# Refining a minibinder against a Tannerella serpentiformis transporter

The target is a transporter from Tannerella serpentiformis, possibly just one domain of it. The site is a largely helical surface where aromatic and aliphatic side chains lie among charged ones.

Target sequence: MQHAQNAREDVRQLMRVDIETKWSNLSEAYLQIDLARRSVASATENLRLNRDSYEAGTVPLTDLLDAQTQLRLARDRYTEACTAYCNARTAYRQAVGE

Starting binder, 94 residues: SDEEKKEYKKKLKKILKMLKGEPSDDKEELAKLIKMFKEVLKEMKEDDNPSDDMEQMLEIIDQMLDGKGEDKEMYKIHKGMLKDMLEEALLMLQ

Structure prediction before any mutation:
């Protein structure tokens, strides 16, 4: 009797920890989307500045091409962050019984 | 305290029902629901011991409201996250 009740309570505690872990992962993944969005915005402005400077003759073409590459990488990281959020959400909803 | 929990549950369920009620890309309606949820969370925080989960939810809400979110994918993400946050808050009140 006592042993069976302890085993059931242990399972319930493991399920609560699982939900809480997945909620924490979901929350963190959501916050990482905002960081990635800000990185895209920053890289977009940097590209604009480098384009203007290149057209004015104050930076070489390689600086402009580097800025374009950094914008592409920032956009890739944004897509990855959104995908990670979707995966974390699926895991969370499975843990809460979706 | 049990009466307060019932009141918070009622408010959270109302917000969740409004969120599910119409498929909409209306930024103003989503922002209104986010602000309503923010107010309920502030009341819950003041009435109970501070919880790391409630503080994190308020941080997420502030970022939702601060975002310029014009991307349709971000709207889907904001709505999904708001729904999940409301449901998690209801679980916390059980």
């Amino acid at each position: 009797m006592q042993h069976a009740q302890n085993a059931r309570e242990d399972v319930r505690q493991l399920m609560r920890v699982d939900i809480e872990t997945k909620w924490s992962n979901l929350s963190e993944a959501y916050l990482q989307i905002d960081l990635a969005r800000r990185s895209v915005a920053s890289a977009t402005e940097n590209l604009r500045l480098n384009r203007d400077s290149y057209e004015a003759g104050t930076v070489p073409l390689t600086d402009l091409l580097d800025a374009q590459t950094q914008l592409r990488l920032a956009r890739d990281r944004y897509t990855e962050a959104c995908t990670a959020y979707c995966n974390a959400r699926t895991a969370y909803r499975q843990a809460v019984g979706e | 305290s049990d009466e307060e929990k019932k009141e918070y549950k009622k408010k959270l369920k109302k917000i969740l029902k409004m969120l599910k009620g119409e498929p909409s890309d209306d930024k103003e309606e989503l922002a209104k629901l986010i602000k309503m949820f923010k107010e309920v969370l502030k009341e819950m925080k003041e009435d109970d011991n501070p919880s790391d989960d409630m503080e994190q939810m308020l941080e997420i809400i502030d970022q939702m409201l601060d975002g310029k979110g014009e991307d349709k994918e971000m709207y889907k993400i904001h709505k999904g996250m708001l729904k999940d946050m409301l449901e998690e808050a209801l679980l916390m009140l059980q």

All structures and binding outcomes here come from computation, not measurement.

The binder's third and fourth helices lie across target Trp23, Tyr30 and their neighbors. Each variant is built on the incumbent, the best design so far, and compared with it. Mutated residues always belong to the binder, and the partners they touch belong to the target.

## Around target Trp23

The first variant changes Met85 to Ala in helix 4, where the methionine rests against Trp23. Relative to the starting design, the mutation makes the predicted interaction stronger. Alanine still touches the tryptophan, while binder Gln63 gains contact with Tyr30 and Leu31 and a hydrogen bond to the Tyr30 backbone. A few other contacts fade, but the smaller side chain may let the helices settle more comfortably. This design becomes the incumbent.

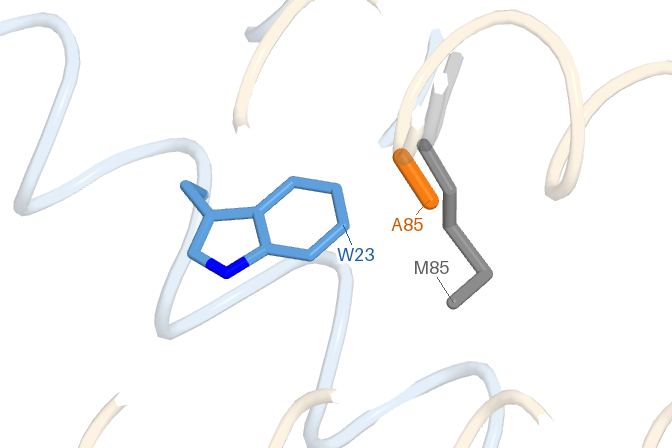
Met85 to Ala beside target Trp23, with the old side chain in gray, the new one in orange and target residues in blue. Each close-up shows one of several predicted models, with close polar atoms joined by dashes; the description keeps to bonds found in a majority of the models.

The next variant combines Asp48 to Gly, Gln56 to Glu and Glu88 to Phe. Asp48, in a loop, has no lasting partner, Gln56 grazes Ser27, and Glu88 touches Trp23 and hydrogen-bonds to Tyr92. Together they leave modelled binding about as it is, and the incumbent stays. Phe88 reaches Ile19, Glu20 and Trp23, while Gly48 and Glu56 make no steady contact. The lost hydrogen bonds from Glu88 and binder Gln63 may offset the new packing.

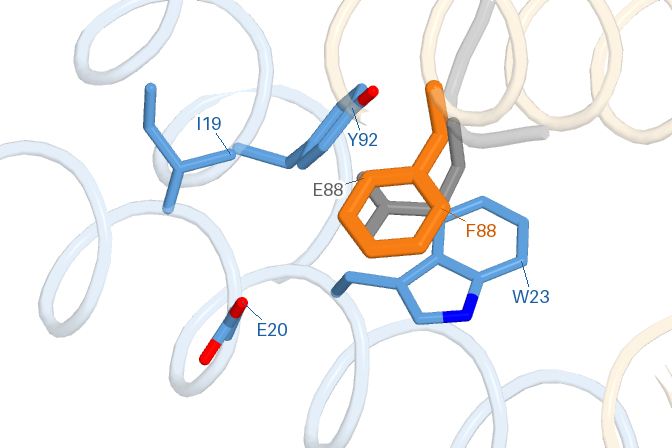
Glu88 to Phe, with target Ile19, Glu20, Trp23 and Tyr92.

## The strip from target Trp23 to Ile33

Met57 to Ile, Ile77 to Tyr and Met81 to Leu come together. Met57 touches Trp23; Ile77 meets Tyr30, Ile33 and Tyr85; Met81 spans Trp23, Leu26 and Tyr30. With these mutations, the binder is expected to bind far less avidly. No reliable placement on the target emerges, so there are no new contacts to read. Branched or bulkier side chains may fit this strip poorly, but no single mutation can be blamed.

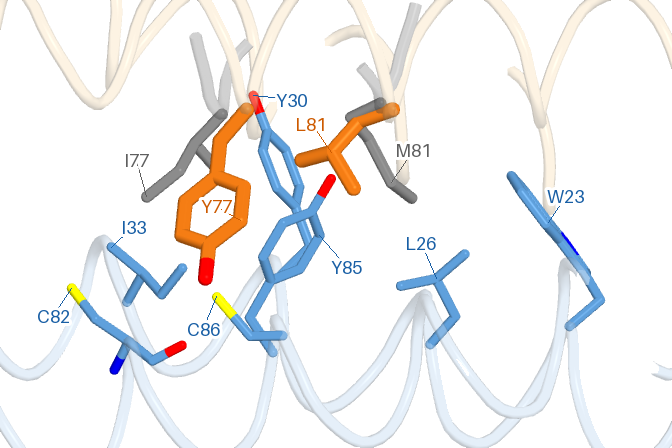
Met81 to Leu and Ile77 to Tyr, overlaid on the incumbent's pose, near target Trp23, Leu26, Tyr30, Ile33 and Tyr85.

Another variant carries Glu59 to Phe, Met74 to Trp and His78 to Ile. Glu59 lies against Leu31, Met74 against Ile33, and His78 both touches and hydrogen-bonds to Tyr30. Relative to the incumbent, the predicted interaction is much weaker. Again the binding geometry is uncertain. Isoleucine cannot supply histidine's hydrogen bond, and tryptophan may crowd its surroundings, though these effects cannot be separated.

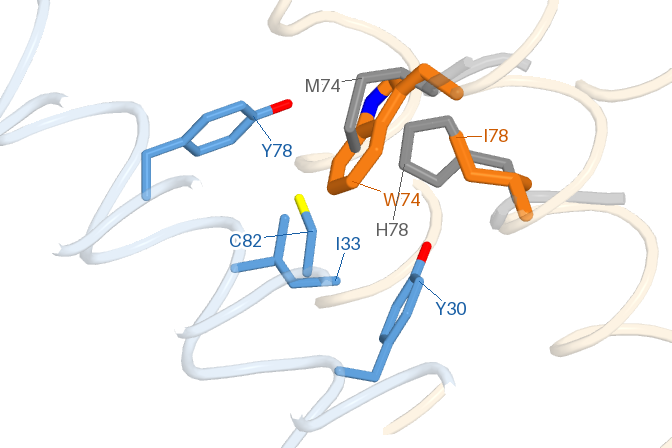
Met74 to Trp and His78 to Ile, overlaid on the incumbent's pose, near target Tyr30, Ile33 and Tyr78.

## Helix 3 and its neighbors

Asp53 to Leu alters a helix 3 residue with no regular target partner. Its computed effect is to weaken binding. Leucine does reach Trp23, but binder Gln63 loses its hydrogen bond to Tyr30, and binder Ile77 loses its backbone hydrogen bond to Tyr85. A new hydrophobic contact apparently need not pay for disturbances elsewhere.

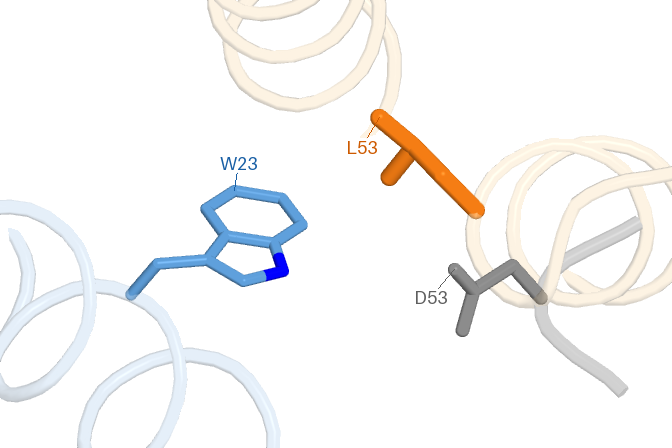
Asp53 to Leu beside target Trp23, with the old binder overlaid on the new pose.

Gln56 to Glu now appears alone, at the residue that grazes Ser27. The modelled binder may well bind just as before. Glutamate only brushes Trp23, Ser24 and Ser27, probably too lightly for its charge to matter.

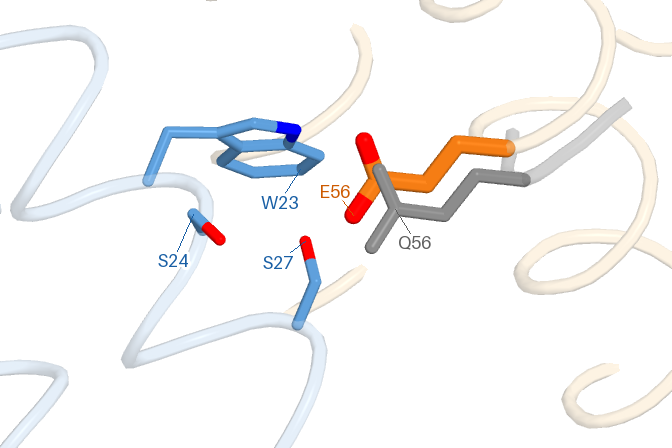
Gln56 to Glu, with target Trp23, Ser24 and Ser27.

Met57 to Ile, Gln63 to Ala and Met81 to Ile follow as a group. Both methionines touch Trp23, with Met81 also covering Leu26 and Tyr30, while Gln63 meets Tyr30, Leu31 and Asp34. The predicted interaction is weaker than the incumbent's. The isoleucines keep those packing partners, but Ala63 hardly reaches the target and loses the hydrogen bond to Tyr30. Backbone hydrogen bonds from binder positions 77 and 81 to Tyr85 also vanish. Either the shortened side chain or the stiffer, branched ones could be responsible.

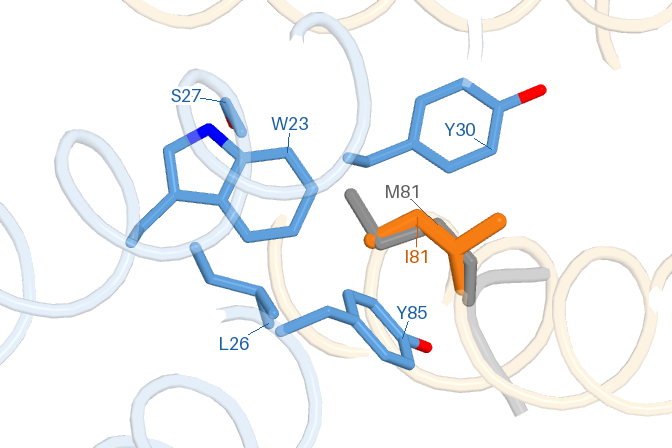
Met81 to Ile, with target Trp23, Leu26, Ser27, Tyr30 and Tyr85.

## The flanks of the site

Asp84 to Pro replaces a helix 4 residue that touches Leu26 and Tyr92 and forms salt bridges with Arg89 and Arg93. What this does to predicted binding is weaken it. Proline keeps Leu26 and Tyr92, but the salt bridges disappear and the binder shifts. Both the missing charge and proline's tendency to distort helices are plausible causes.

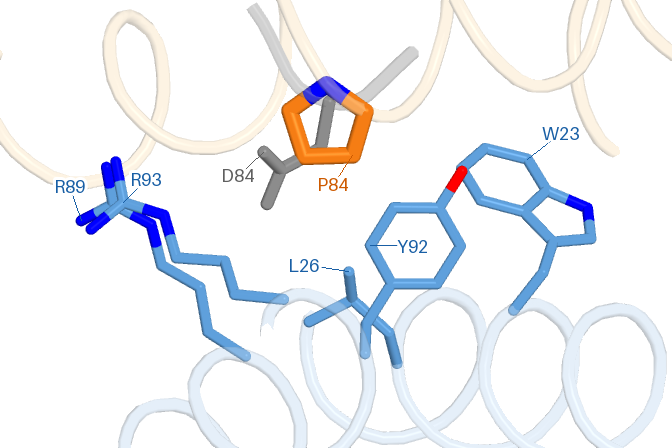
Asp84 to Pro, with target Trp23, Leu26, Arg89, Tyr92 and Arg93.

Glu59 to Ile changes the helix 3 residue leaning on Leu31. The binder is expected to hold the target much as before. Isoleucine only skims Leu31, suggesting that this position is too peripheral to benefit from a hydrophobic side chain.

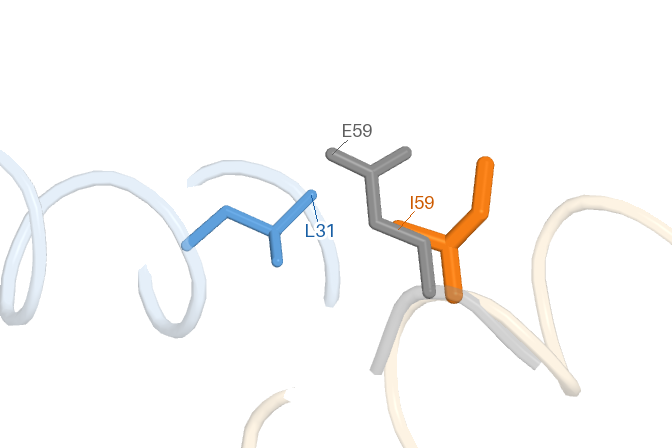
Glu59 to Ile beside target Leu31.

The next variant joins Glu59 to Lys, Met64 to Leu and Glu70 to Thr. These residues meet Leu31, Tyr30 and Arg37 respectively, with Glu70 forming a salt bridge from a loop. The computed interaction is neither stronger nor weaker, and the incumbent stays. Lys59 grazes Leu31, Leu64 retains Tyr30, and Thr70 lets go of Arg37. That salt bridge seems dispensable here, perhaps because water competes for it.

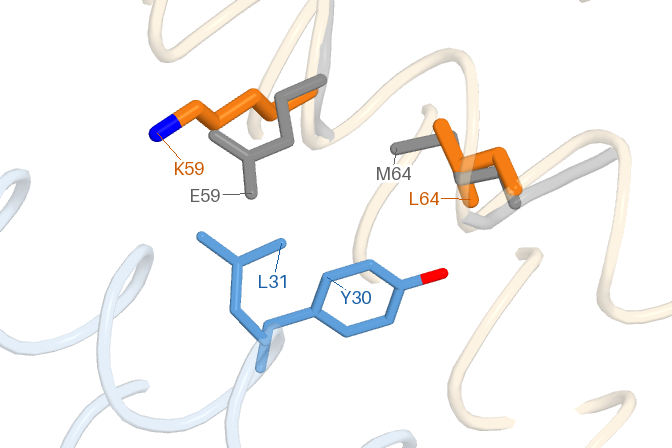
Met64 to Leu and Glu59 to Lys, with target Tyr30 and Leu31.

Ile60 to Lys, Glu87 to Gln and Glu88 to Phe arrive together. Ile60 touches Trp23, Ser27 and Tyr30, Glu87 pairs with Arg93, and Glu88 meets Trp23 and Tyr92. Their predicted effect is to strengthen binding. Phe88 nestles among Ile19, Glu20, Trp23 and Tyr92, and its backbone hydrogen-bonds to Tyr92. Gln87 trades the salt bridge for a hydrogen bond to Glu98, and Lys60 lies against Leu31. Binder Met54 and Met57 gain contacts as Gln63 withdraws.

An aromatic ring suits this largely hydrophobic patch, but Phe88 brought no net gain with its earlier companions, so the credit belongs to the combination. All three mutations join Ala85 in the new incumbent.

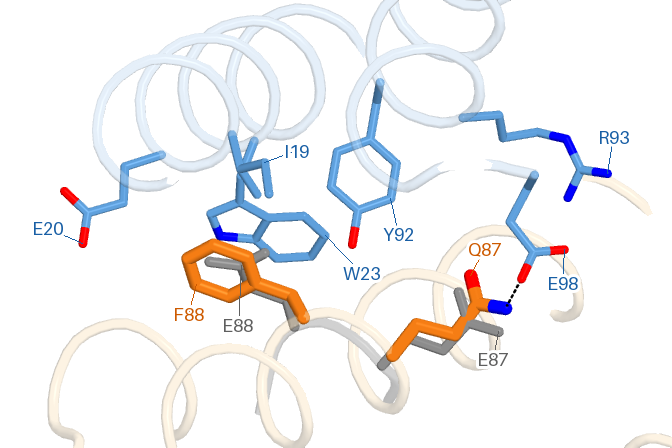
Glu88 to Phe and Glu87 to Gln, with target Ile19, Glu20, Trp23, Tyr92, Arg93 and Glu98.

## Around target Tyr30

Met64 to Leu is tried alone, at a helix 3 position touching Tyr30 and Asp34. The modelled binder may well bind as avidly as the incumbent, which is retained. Leucine keeps both partners, so either medium-sized hydrophobic residue seems adequate.

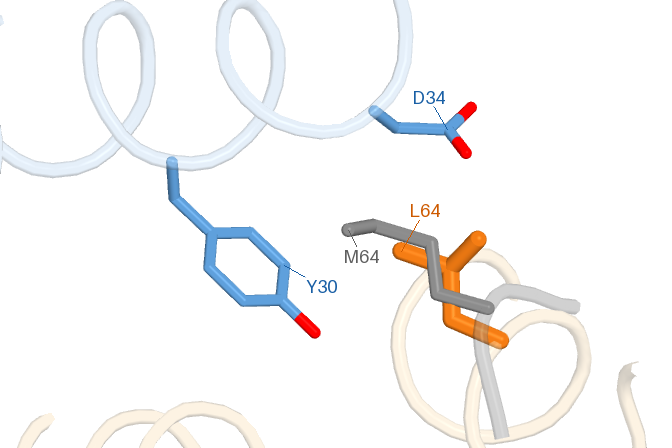
Met64 to Leu, with target Tyr30 and Asp34.

Gln63 to Ala, Gly67 to Ser and Met81 to Ile form another variant. Gln63 and the loop residue Gly67 have no steady partners in this incumbent, whereas Met81 spans Trp23, Leu26, Ser27 and Tyr30. The predicted interaction becomes weaker. Ala63 stays clear, Ser67 brushes Arg37, and Ile81 loses Ser27. Every variant replacing Met81 fares worse, hinting that its long, flexible chain matters, although it is never changed alone.

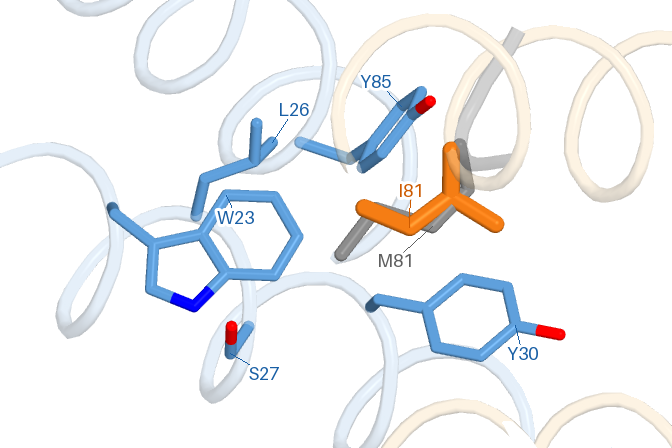
Met81 to Ile, with target Trp23, Leu26, Ser27, Tyr30 and Tyr85.

Next come Gly69 to Leu, Ile77 to Val and Met92 to Phe. Gly69 skims Arg37, Ile77 meets Tyr30, Ile33 and Tyr85, and Met92 lies along Arg16 and Glu20. Together they greatly weaken computed binding. Val77 no longer reaches Ile33, Phe92 only grazes Glu20, and Leu69 has no steady partner. Binder Met54 and Met57 also lose contacts. Thinner packing or a strained loop could each contribute.

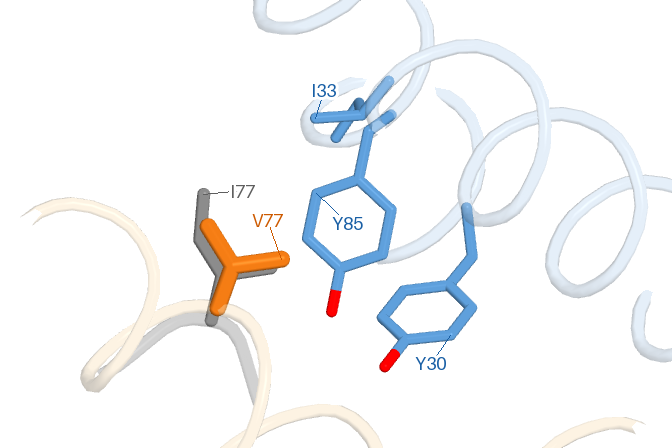
Ile77 to Val, with target Tyr30, Ile33 and Tyr85.

His78 to Phe changes only the helix 4 residue that touches and hydrogen-bonds to Tyr30. The binder is expected to bind far less avidly. Phenylalanine still touches Tyr30, but the hydrogen bond is gone, the pose shifts, and binder Met54 and Met57 lose contacts. Histidine's polar ring probably helps position the binder in a way that a nonpolar ring cannot.

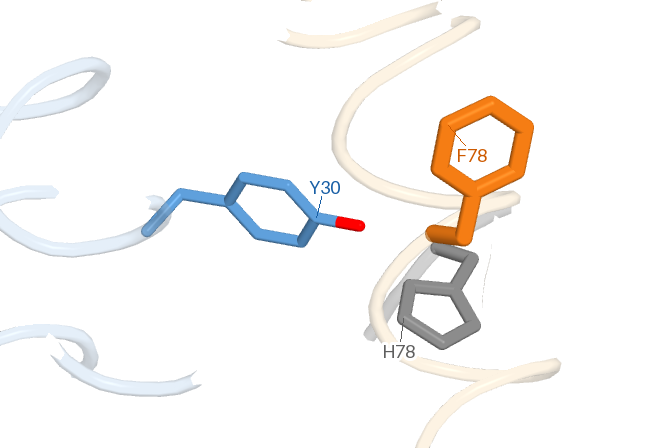
His78 to Phe beside target Tyr30.

Ile61 to Val, Met74 to Leu and His78 to Gln are then combined. Ile61 and His78 both meet Tyr30, while Met74 reaches Ile33, Arg37 and Tyr78. Relative to the incumbent, the predicted interaction is much weaker. Val61 loses its hold, Leu74 keeps only Arg37, and Gln78 touches Tyr30 without hydrogen-bonding. Polarity alone may not replace histidine's geometry, though the other mutations confound the comparison.

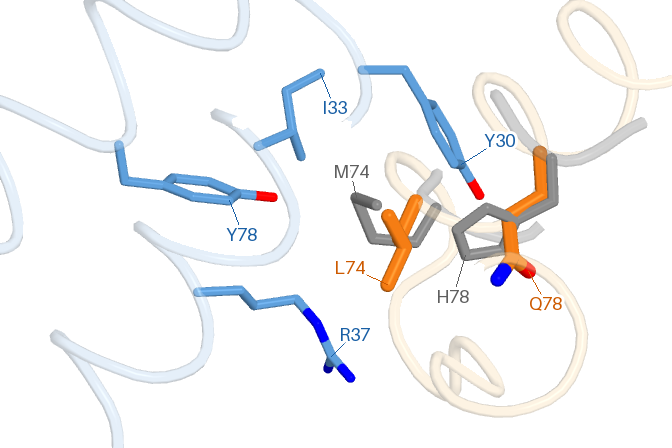
Met74 to Leu and His78 to Gln, with target Tyr30, Ile33, Arg37 and Tyr78.

## The whole interface

The best design carries Ile60 to Lys, Met85 to Ala, Glu87 to Gln and Glu88 to Phe. Its interface is confidently modelled, and its predicted binding is far stronger than the starting design's.

Final sequence: SDEEKKEYKKKLKKILKMLKGEPSDDKEELAKLIKMFKEVLKEMKEDDNPSDDMEQMLEKIDQMLDGKGEDKEMYKIHKGMLKDALQFALLMLQ

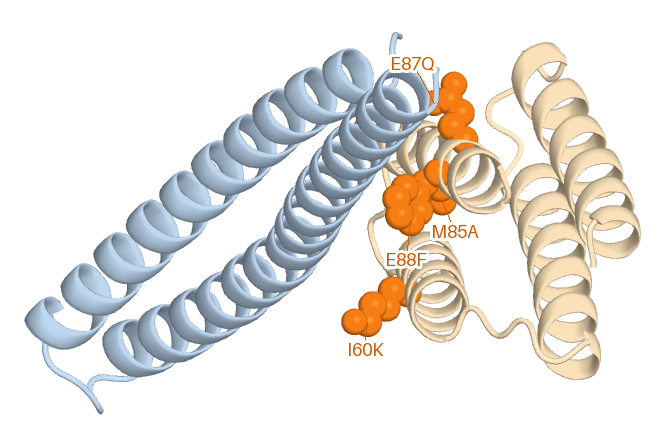
The final complex, with the target in pale blue, the binder in pale orange and side chains that differ from the start as orange spheres.

The predictions favor a binder that covers target Trp23 and Tyr30 with well-fitted hydrophobic side chains, including Met57 and Met81, and reaches target Ile33 with Met74 and Ile77. They favor a histidine at binder position 78 to hydrogen-bond with target Tyr30, a small residue at 85, and Asp84 facing target Arg89. Phe88 is favored in the company of Lys60 and Gln87, while binder positions 56, 59 and 64 tolerate some variation.

They argue against replacing His78, putting proline at 84 or adding leucine at 53. Less certainly, since these changes come only in groups, they disfavor branched residues at 81 and resizing the side chains at 74 and 77.